Substitutions in an antibody Fv directed at a helix-turn-helix domain

The target is a helix-turn-helix domain from Eubacteriales, with the sequence: MAKVMVEVKQVDLKTFRQMFGIPEHTVQRWVHTKNFPAYKLGQKWYVDLKAFEKWRETEHANSYKYA

The starting Fv, with heavy (HC) and light (LC) chains each numbered sequentially, is: VH: QVQLQQSGAELSKPGASVKMSCKASGYTFTLYSLHWIKQRPGQGLEWIGYIDPEEGVTEYNQNFKDKATLTADKSSSTAYMELSSLTSEDSAVYYCARLYPAFAYWGQGTTLTVSS VL: DIQLTQSPSSLAVSAGDNVTMSCKSSQSLLASDNGIIFLAWYQQKPGQSPKLLIYWASNLQSGVPDRFTGSGSGTDFTLTISRVQVEDLAIYYCHQNFDGHTFGGGTKLEIK

The two are predicted to dock like this:
Amino acid sequence: MAKVMVEVKQVDLKTFRQMFGIPEHTVQRWVHTKNFPAYKLGQKWYVDLKAFEKWRETEHANSYKYA
Amino acid sequence: QVQLQQSGAELSKPGASVKMSCKASGYTFTLYSLHWIKQRPGQGLEWIGYIDPEEGVTEYNQNFKDKATLTADKSSSTAYMELSSLTSEDSAVYYCARLYPAFAYWGQGTTLTVSS
Amino acid sequence: DIQLTQSPSSLAVSAGDNVTMSCKSSQSLLASDNGIIFLAWYQQKPGQSPKLLIYWASNLQSGVPDRFTGSGSGTDFTLTISRVQVEDLAIYYCHQNFDGHTFGGGTKLEIK
């Protein structure tokens, strides 16, 4: 049995919503906000979890919702 | 540090309503959903629903759709749950909990006793 | 929709023993794109709120002793407690948030 913690670096939007309990339309607004740490690969959005933690600590979501 | 402070114990009569609170501190209230969980004496845990405090959007377990109403006040970082048409089956401890990475943070619980 | 079945419903062991308990999901809890498994384990001591032990099947929550180990994939999950101590007397619950939220019925651990 492994005791080593697995670090997750990025997740798709569905997984991101499940992790944080965030409504879909909120997440859709966030990915179009300047400086929100997401990127598009093909047709799919992904969120960088480490950058997201920094984003919510330094920039606050409500300050950047409509950039 | 993250804290969830719940309101005190409630004693109610069948047919009444009760509203309990969960005050959050130590994190940005609007960035995380707040969940409510029921535990009857000697029983397991049953998820009631959540509220997204940013927009006031709620989701409910079907079993609680006509029983519980979730609201939040962003300015006071406080979530509320109202239980209506109380019966003895509503006697339980009710927890609020914040999701991420799972339910890592729980309130201390509010005990509701419904007696005739 | 997603049901979690825990076994055994209770067990009694001596201090120092290793224990294993099971949680089985009616559906896979694996997010295939990134390997995250949306299963968690909680400890609830008498008179207390639940305490998170393990998240995403195998990640140890901060402040939890490393004698607690979570494992499994997909639908079959195990919590193992090495060298059980008297303070481990509790009910242990599994929980999924892959689709909605469901808790297992719990496993009560007693120390002889």
């Amino acid at each position: 049995m492994a005791k080593v913690m697995v670090e997750v670096k990025q997740v798709d939007l569905k997984t991101f919503r499940q992790m944080f309990g965030i409504p879909e339309h909120t997440v859709q607004r966030w990915v179009h906000t300047k400086n929100f740490p997401a990127y598009k690969l093909g047709q799919k959005w992904y969120v960088d979890l480490k950058a997201f933690e920094k984003w919510r600590e330094t920039e606050h979501a409500n300050s950047y919702k409509y950039a | 540090q993250v804290q969830l402070q719940q309101s005190g114990a409630e004693l109610s009569k069948p047919g009444a309503s009760v509203k309990m609170s969960c005050k959050a501190s130590g994190y940005t209230f609007t960035l995380y959903s707040l969940h409510w969980i029921k535990q009857r004496p000697g029983q397991g845990l049953e998820w009631i629903g959540y509220i997204d405090p940013e927009e006031g959007v709620t989701e409910y377990n079907q079993n609680f759709k006509d029983k519980a109403t979730l609201t939040a006040d962003k300015s006071s970082s406080t979530a509320y749950m109202e239980l209506s048409s109380l019966t003895s089956e509503d006697s339980a401890v009710y927890y609020c909990a914040r999701l991420y990475p799972a339910f890592a943070y729980w309130g201390q619980g509010t005990t509701l006793t419904v007696s005739s | 929709d997603i049901q979690l079945t825990q076994s055994p419903s209770s067990l009694a062991v001596s201090a120092g023993d290793n224990v294993t308990m099971s949680c089985k999901s009616s559906q896979s809890l694996l997010a295939s794109d990134n390997g995250i498994i949306f299963l968690a384990w909680y400890q609830q001591k008498p008179g207390q709120s639940p305490k998170l032990l393990i998240y995403w099947a195998s990640n140890l929550q901060s402040g939890v002793p490393d004698r607690f180990t979570g494992s499994g994939s997909g639908t079959d999950f195990t919590l193992t407690i090495s060298r059980v101590q008297v303070e481990d007397l509790a009910i242990y619950y599994c929980h999924q948030n892959f689709d909605g939220h469901t808790f297992g019925g719990g496993t009560k651990l007693e120390i002889k």

All structures and outcomes here are computed predictions, and real binding may differ.

Round 1 applies HC Asp52→Val and HC Leu99→Asn to the starting design, the initial template. HC Asp52 rests against target Pro23, while HC Leu99 grazes target Gln18 through Gly21. The variant is predicted to bind worse and is dropped. The model cannot place it reliably, so its contacts are unknown. A polar amide may suit the surroundings of target Met19 and Phe20 poorly, but either substitution could be responsible.

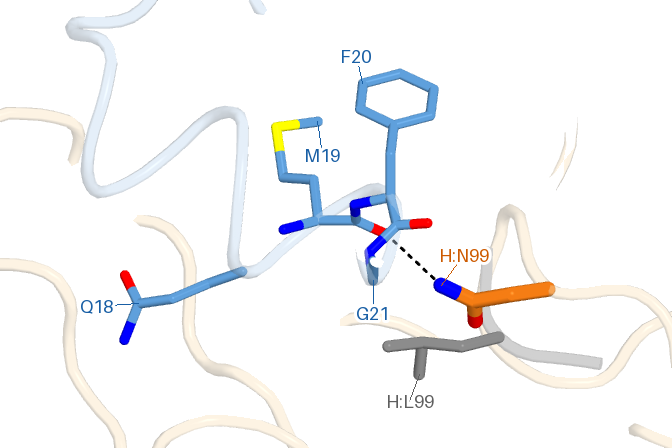
HC Leu99→Asn beside target Gln18, Met19, Phe20 and Gly21, with the old side chain gray, the new one orange and target residues blue. Only one of the repeated predictions is pictured each time, with dashes for its possible hydrogen bonds; some don't hold up in repeat predictions, and the text doesn't count them.

Round 2 tests HC Tyr50→Met in CDR-H2, where the tyrosine only brushes target Gly21. The design ranks about the same, and the template stays. Methionine makes the same marginal contact, suggesting that the aromatic ring contributes little here.

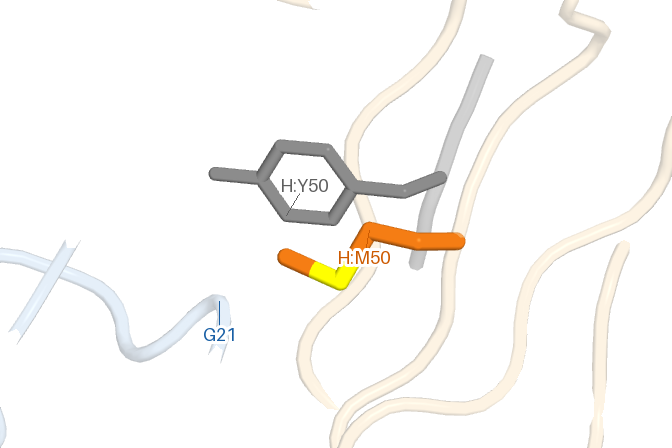
HC Tyr50→Met near target Gly21.

Round 3 combines HC Glu54→Thr, LC Phe38→His and LC Asn97→Leu. The glutamate forms a salt bridge with target Lys65, the phenylalanine lies against target Thr15, Gln18 and Met19, and the asparagine hydrogen-bonds to the Gln18 backbone. This set comes out behind in the prediction and is discarded. No dependable binding orientation emerges. Removing a charge, a hydrophobic ring and a hydrogen-bonding amide together may cost too much, though their shares cannot be separated.

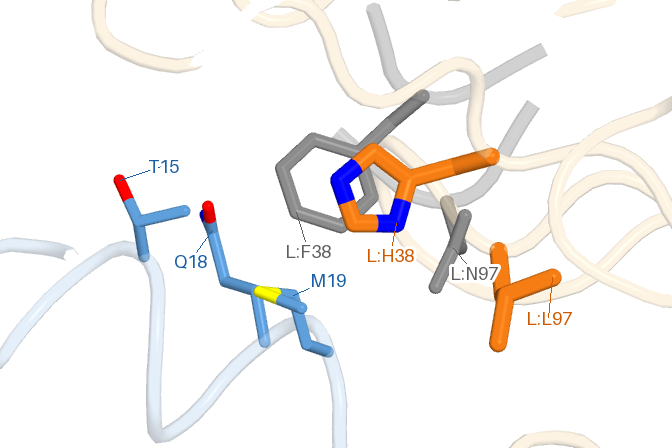
LC Phe38→His and LC Asn97→Leu with target Thr15, Gln18 and Met19.

Round 4 makes LC Ile36→Val in CDR-L1, where isoleucine contacts target Val8 and Met19. The variant is predicted to bind better and becomes the template. Valine keeps both contacts, but the Fv shifts on the target. HC Leu31 leaves target Trp30 and Arg56 for Thr26, to which its backbone hydrogen-bonds, and HC Tyr32 trades its hydrogen bond to Arg56 for contact with Trp30. Trimming one carbon probably lets the whole interface settle differently while preserving the local hydrophobic fit.

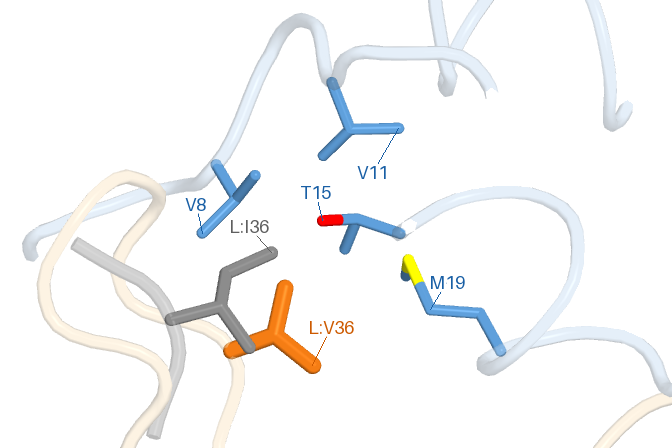
LC Ile36→Val among target Val8, Val11, Thr15 and Met19.

Round 5 replaces two aromatic residues through HC Tyr32→Met and LC Trp56→Val. The tyrosine contacts target Ile22 and Trp30 and hydrogen-bonds to Asn62, while the tryptophan covers target Met19 and Phe20. Predicted binding is essentially unchanged, so neither substitution is kept. Methionine retains only Ile22, and valine scarcely reaches target Met5 and Met19. LC Val36 and LC Phe38 gain contact with target Thr15, which may offset the lost aromatic surface.

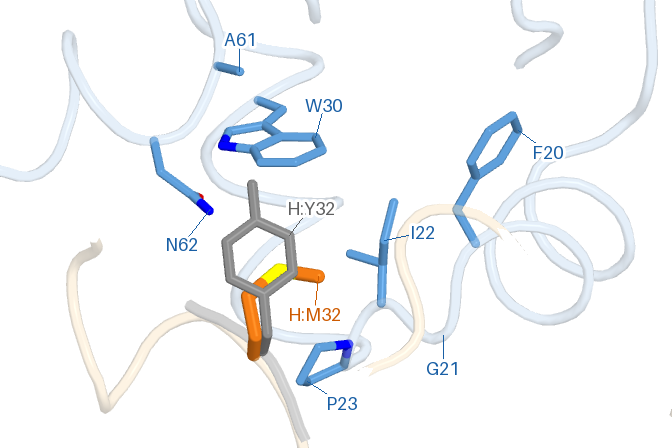
HC Tyr32→Met with nearby target residues, including Ile22, Trp30 and Asn62.

Round 6 pairs HC Leu31→Asp with HC Leu99→Ile. The first leucine touches target Thr26 and bonds to it through the backbone; the second sits on target Phe20 and Gly21. The pair comes out ahead in the prediction and is carried forward. These contacts all persist, and HC Asp31 adds a salt bridge with target Arg29. Charge pairing is a plausible source of the gain, although the β-branched isoleucine could also fit its site better.

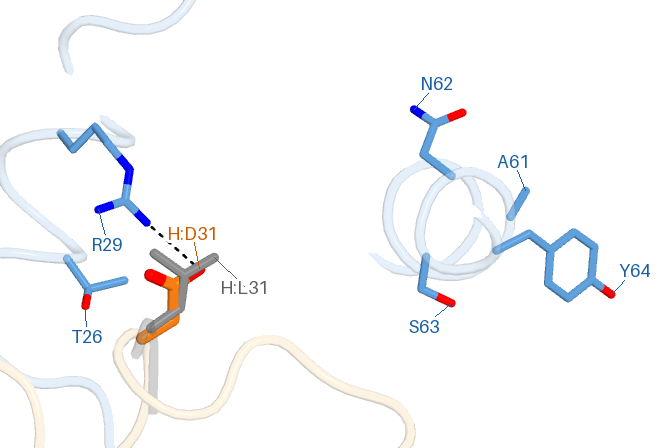
HC Leu31→Asp with target Thr26, Arg29 and Ala61 through Tyr64.

Round 7 introduces HC Glu54→Met. In the current template, this glutamate lies against target His25. The model finds the variant about equally likely to bind, and the glutamate stays. Methionine makes the same contact, so the position appears to offer the histidine a surface without needing a negative charge.

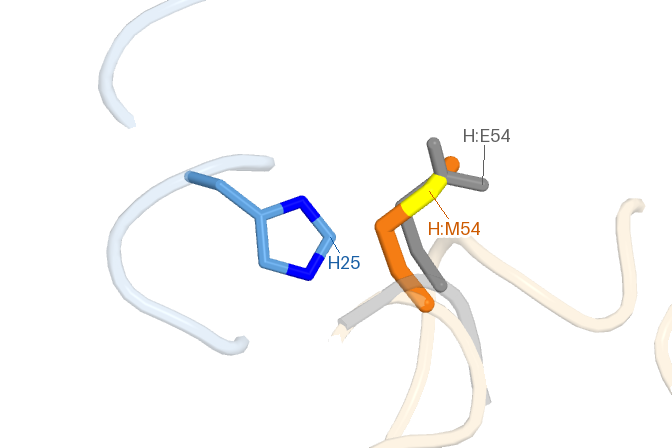
HC Glu54→Met beside target His25.

Round 8 examines LC Asn59→Arg, at a CDR-L2 position with no consistent target contact. The ranking hardly moves, and the template is retained. Arginine also finds no steady partner, presumably because the site is too peripheral for added length or charge to matter.

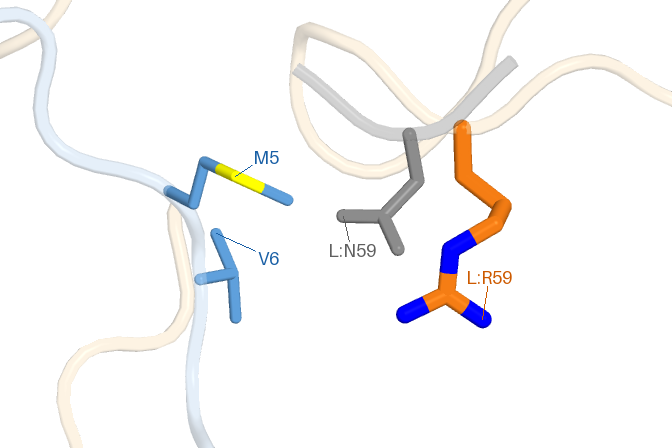
LC Asn59→Arg with target Met5 and Val6.

Round 9 brings together HC Tyr32→Asp, HC Ile99→Tyr and the framework substitution LC Tyr55→Trp. HC Tyr32 contacts target Ile22 and Trp30, HC Ile99 contacts target Phe20 and Gly21, and LC Tyr55 has no stable partner on the target. The combination ranks worse and is set aside. HC Tyr99 keeps the isoleucine's contacts and LC Trp55 reaches Phe20, but HC Asp32 only skims target Ile22 and Pro23. LC Trp56 exchanges Phe20 for a hydrogen bond to the target Met19 backbone, and LC Asn34 loses target Val11. A charge beside a hydrophobic patch, crowding around Phe20, or both could explain the decline.

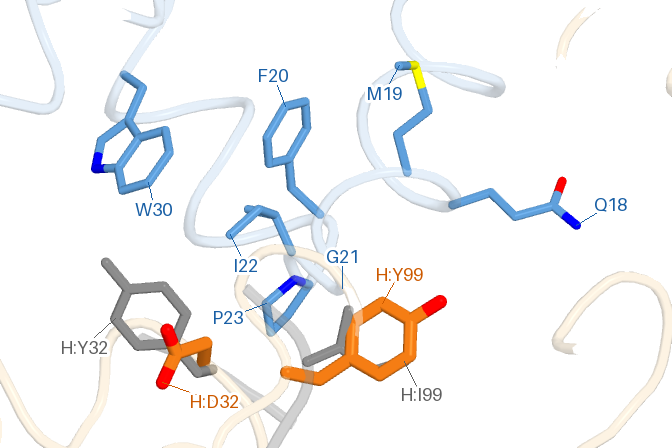
HC Ile99→Tyr and HC Tyr32→Asp with target Gln18 through Pro23 and Trp30.

Round 10 comprises HC Ser33→Asn, LC Ala31→Asn and LC Asn97→Gly. The serine lightly touches target Gly21 and Pro23, and the alanine has no lasting contact. LC Asn97 hydrogen-bonds to target Gln18 through both backbone and side chain. By the model, the variant is more likely to bind, and it becomes the template. HC Asn33 now rests on Pro23, LC Asn31 hydrogen-bonds to target Thr15, and LC Gly97 keeps the bond made by its backbone. The longer side chains may close gaps at the interface, outweighing the lost bond, but no substitution is tested alone.

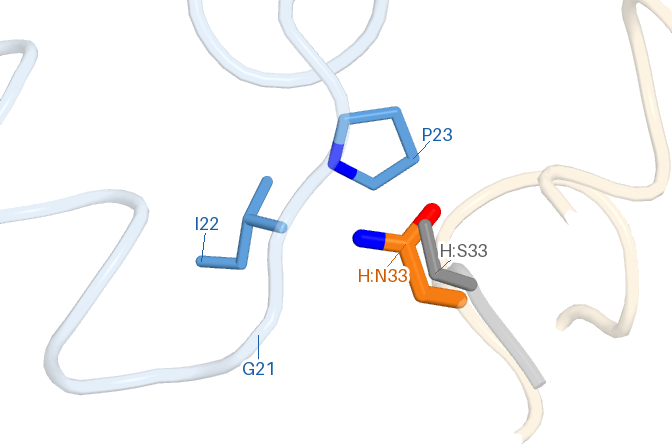
HC Ser33→Asn beside target Gly21, Ile22 and Pro23.

Round 11 makes HC Pro101→Gly in CDR-H3, where the proline ring leans on target Phe20. The design ranks better, and the glycine joins the template. It forms a backbone-to-backbone hydrogen bond with target Met19. Next door, HC Tyr100 replaces a backbone bond to target Arg56 with side-chain bonds to Glu53 and Arg56, while HC Asn33 gains target Gly21. Unlike proline, glycine has an amide hydrogen and wide conformational freedom, which probably let the loop adopt this arrangement.

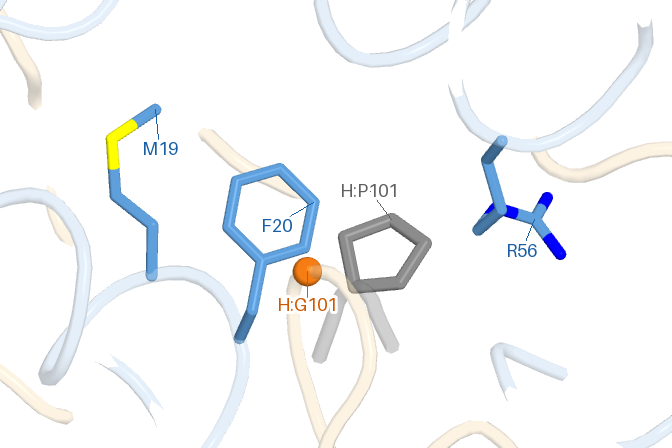
HC Pro101→Gly with target Met19, Phe20 and Arg56.

Round 12 tests LC Phe38→Trp, where the phenylalanine contacts target Gln18 and Met19. The prediction puts the variant level with the template, which is kept. The larger ring also reaches target Thr15, but LC Asn31 and LC Val36 lose their hold on that residue. Tryptophan seems merely to take over contact from its neighbors.

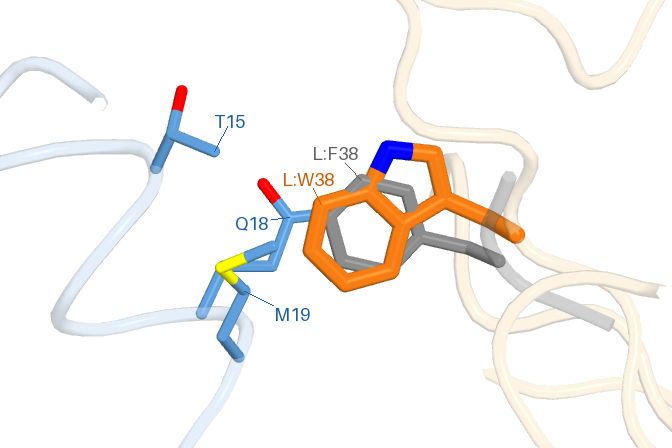
LC Phe38→Trp with target Thr15, Gln18 and Met19.

Round 13 combines HC Gly26→Tyr and HC Asp52→Tyr. The glycine is in faint contact with target Tyr64 and Ala67, while the aspartate touches target Pro23 and hydrogen-bonds to His25. The model rates this variant less likely to bind, and it is dropped. HC Tyr26 remains marginal, and HC Tyr52 lies against Pro23 and His25 without the hydrogen bond. HC Asn33 loses target Gly21 and HC Glu54 loses His25, although HC Val2 and HC Thr28 gain interactions with target Ala67 and Lys65, respectively. As in round 1, losing the small polar aspartate may matter, but both rounds include another substitution.

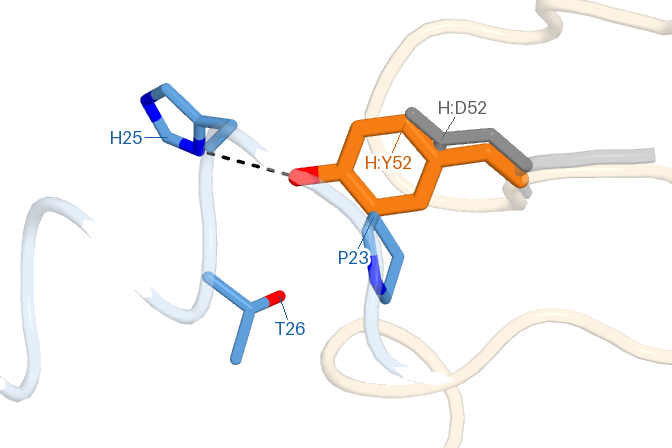
HC Asp52→Tyr with target Pro23, His25 and Thr26.

Round 14 introduces HC Thr30→Tyr, at a residue whose backbone hydrogen-bonds to target His25. The variant is predicted to bind about as well and is not adopted. Tyrosine loses that bond and only grazes target His25 and Thr26, while HC Asp31 gains contact with target Trp30. These small changes may cancel.

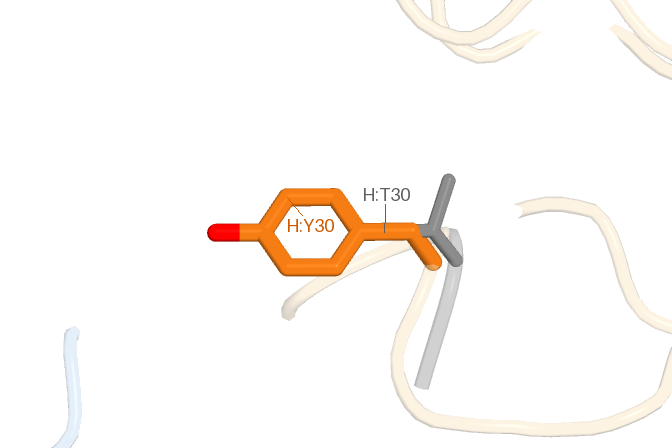
HC Thr30→Tyr, with no target residue close enough to be drawn.

Round 15 applies HC Tyr32→Leu, HC Arg98→Lys and HC Gly101→Ser. The tyrosine contacts target Ile22 and Trp30 and hydrogen-bonds to the backbone of Ala67, a residue the arginine just reaches. The glycine bonds to the target Met19 backbone. The set comes out behind in the prediction, leaving the template in place. Serine preserves the backbone bond, but leucine retains only Ile22, lysine has no steady contact, and LC Val36 loses target Thr15. Losing the aromatic ring may contribute, yet methionine is tolerated there in round 5, so altered CDR-H3 geometry is also plausible.

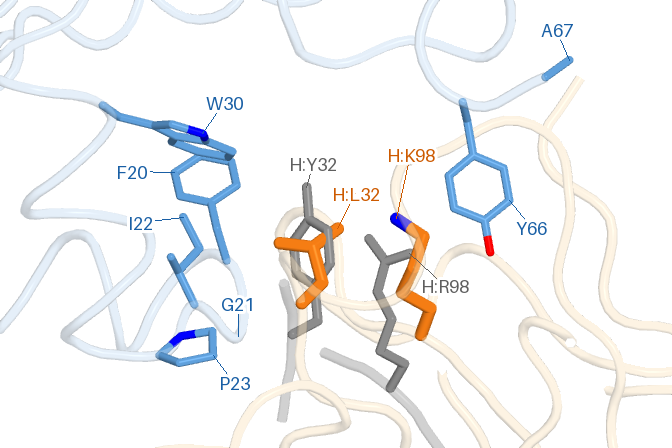
HC Tyr32→Leu and HC Arg98→Lys with target Phe20 through Pro23, Trp30, Tyr66 and Ala67.

Round 16 combines HC Gly26→Met, HC Asp31→Val and HC Glu55→Tyr. The glycine brushes target Tyr64 and Ala67, the aspartate engages target Thr26 and Arg29, and the glutamate rests on target His25. The design ranks alongside the template and does not replace it. Valine gives up the salt bridge but keeps the backbone bond to Thr26 and meets target Trp30 and Tyr66. Methionine settles on Tyr64, and tyrosine keeps His25. HC Val2 also gains Ala67, and HC Tyr32 gains Tyr66, so added nonpolar contact may compensate for the lost charge pair.

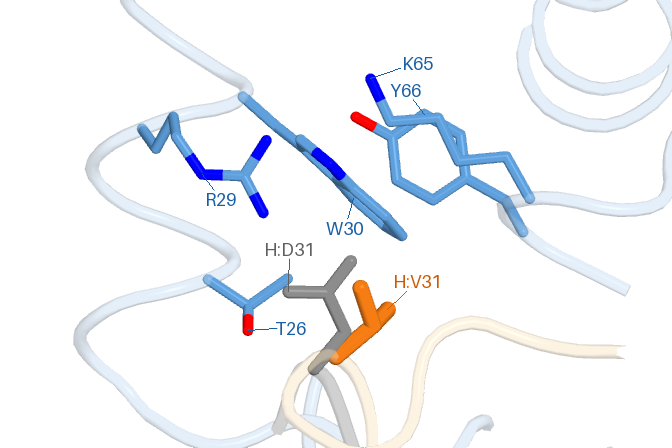
HC Asp31→Val with target Thr26, Arg29, Trp30, Lys65 and Tyr66.

The best design is the template from round 11, which ranks far better than the start and has a confidently predicted interface. It carries HC Leu31→Asp, Ser33→Asn, Leu99→Ile and Pro101→Gly, together with LC Ala31→Asn, Ile36→Val and Asn97→Gly.

Its sequence is: VH: QVQLQQSGAELSKPGASVKMSCKASGYTFTDYNLHWIKQRPGQGLEWIGYIDPEEGVTEYNQNFKDKATLTADKSSSTAYMELSSLTSEDSAVYYCARIYGAFAYWGQGTTLTVSS VL: DIQLTQSPSSLAVSAGDNVTMSCKSSQSLLNSDNGVIFLAWYQQKPGQSPKLLIYWASNLQSGVPDRFTGSGSGTDFTLTISRVQVEDLAIYYCHQGFDGHTFGGGTKLEIK

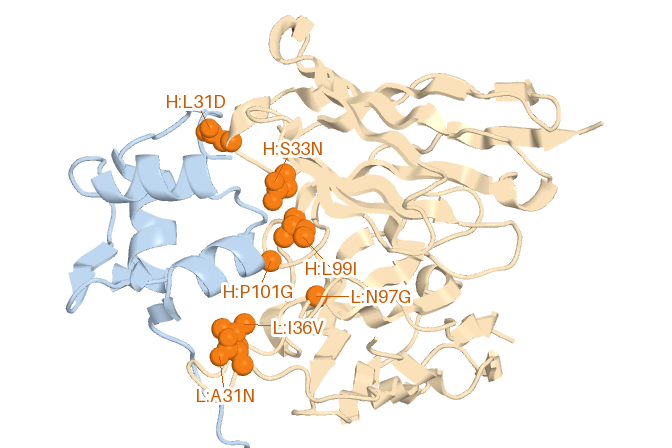
The final complex, with the target pale blue, the binder pale orange and side chains that differ from the start as orange spheres.

The predictions favor a binder that surrounds target Gln18 through Pro23 with hydrophobic side chains and backbone hydrogen bonds. LC Val36, LC Phe38, LC Trp56, HC Ile99 and HC Tyr100 cover Met19 and Phe20, and the tyrosine also bonds to target Glu53 and Arg56. The backbones of LC Gly97 and LC Phe98 engage Gln18, that of HC Gly101 engages Met19, and that of HC Asn33 engages Gly21. The clearest preferences, each tested alone, are for smaller residues: valine over isoleucine at LC 36 and glycine over proline at HC 101.

Around this core, the model favors short polar side chains, with asparagines at LC 31 and LC 34 for target Thr15 and aspartate at HC 52 for target His25. HC Asp31 pairs with target Arg29, and HC Tyr32 covers target Ile22 and Trp30, although valine and methionine, respectively, are tolerated in combinations. Extra bulk at LC 38, LC 59 or HC 30 brings no predicted benefit. With less certainty, because the substitutions come in groups, the predictions argue against valine or tyrosine at HC 52, asparagine or tyrosine in place of an aliphatic residue at HC 99, aspartate or leucine at HC 32, and histidine at LC 38 together with leucine at LC 97.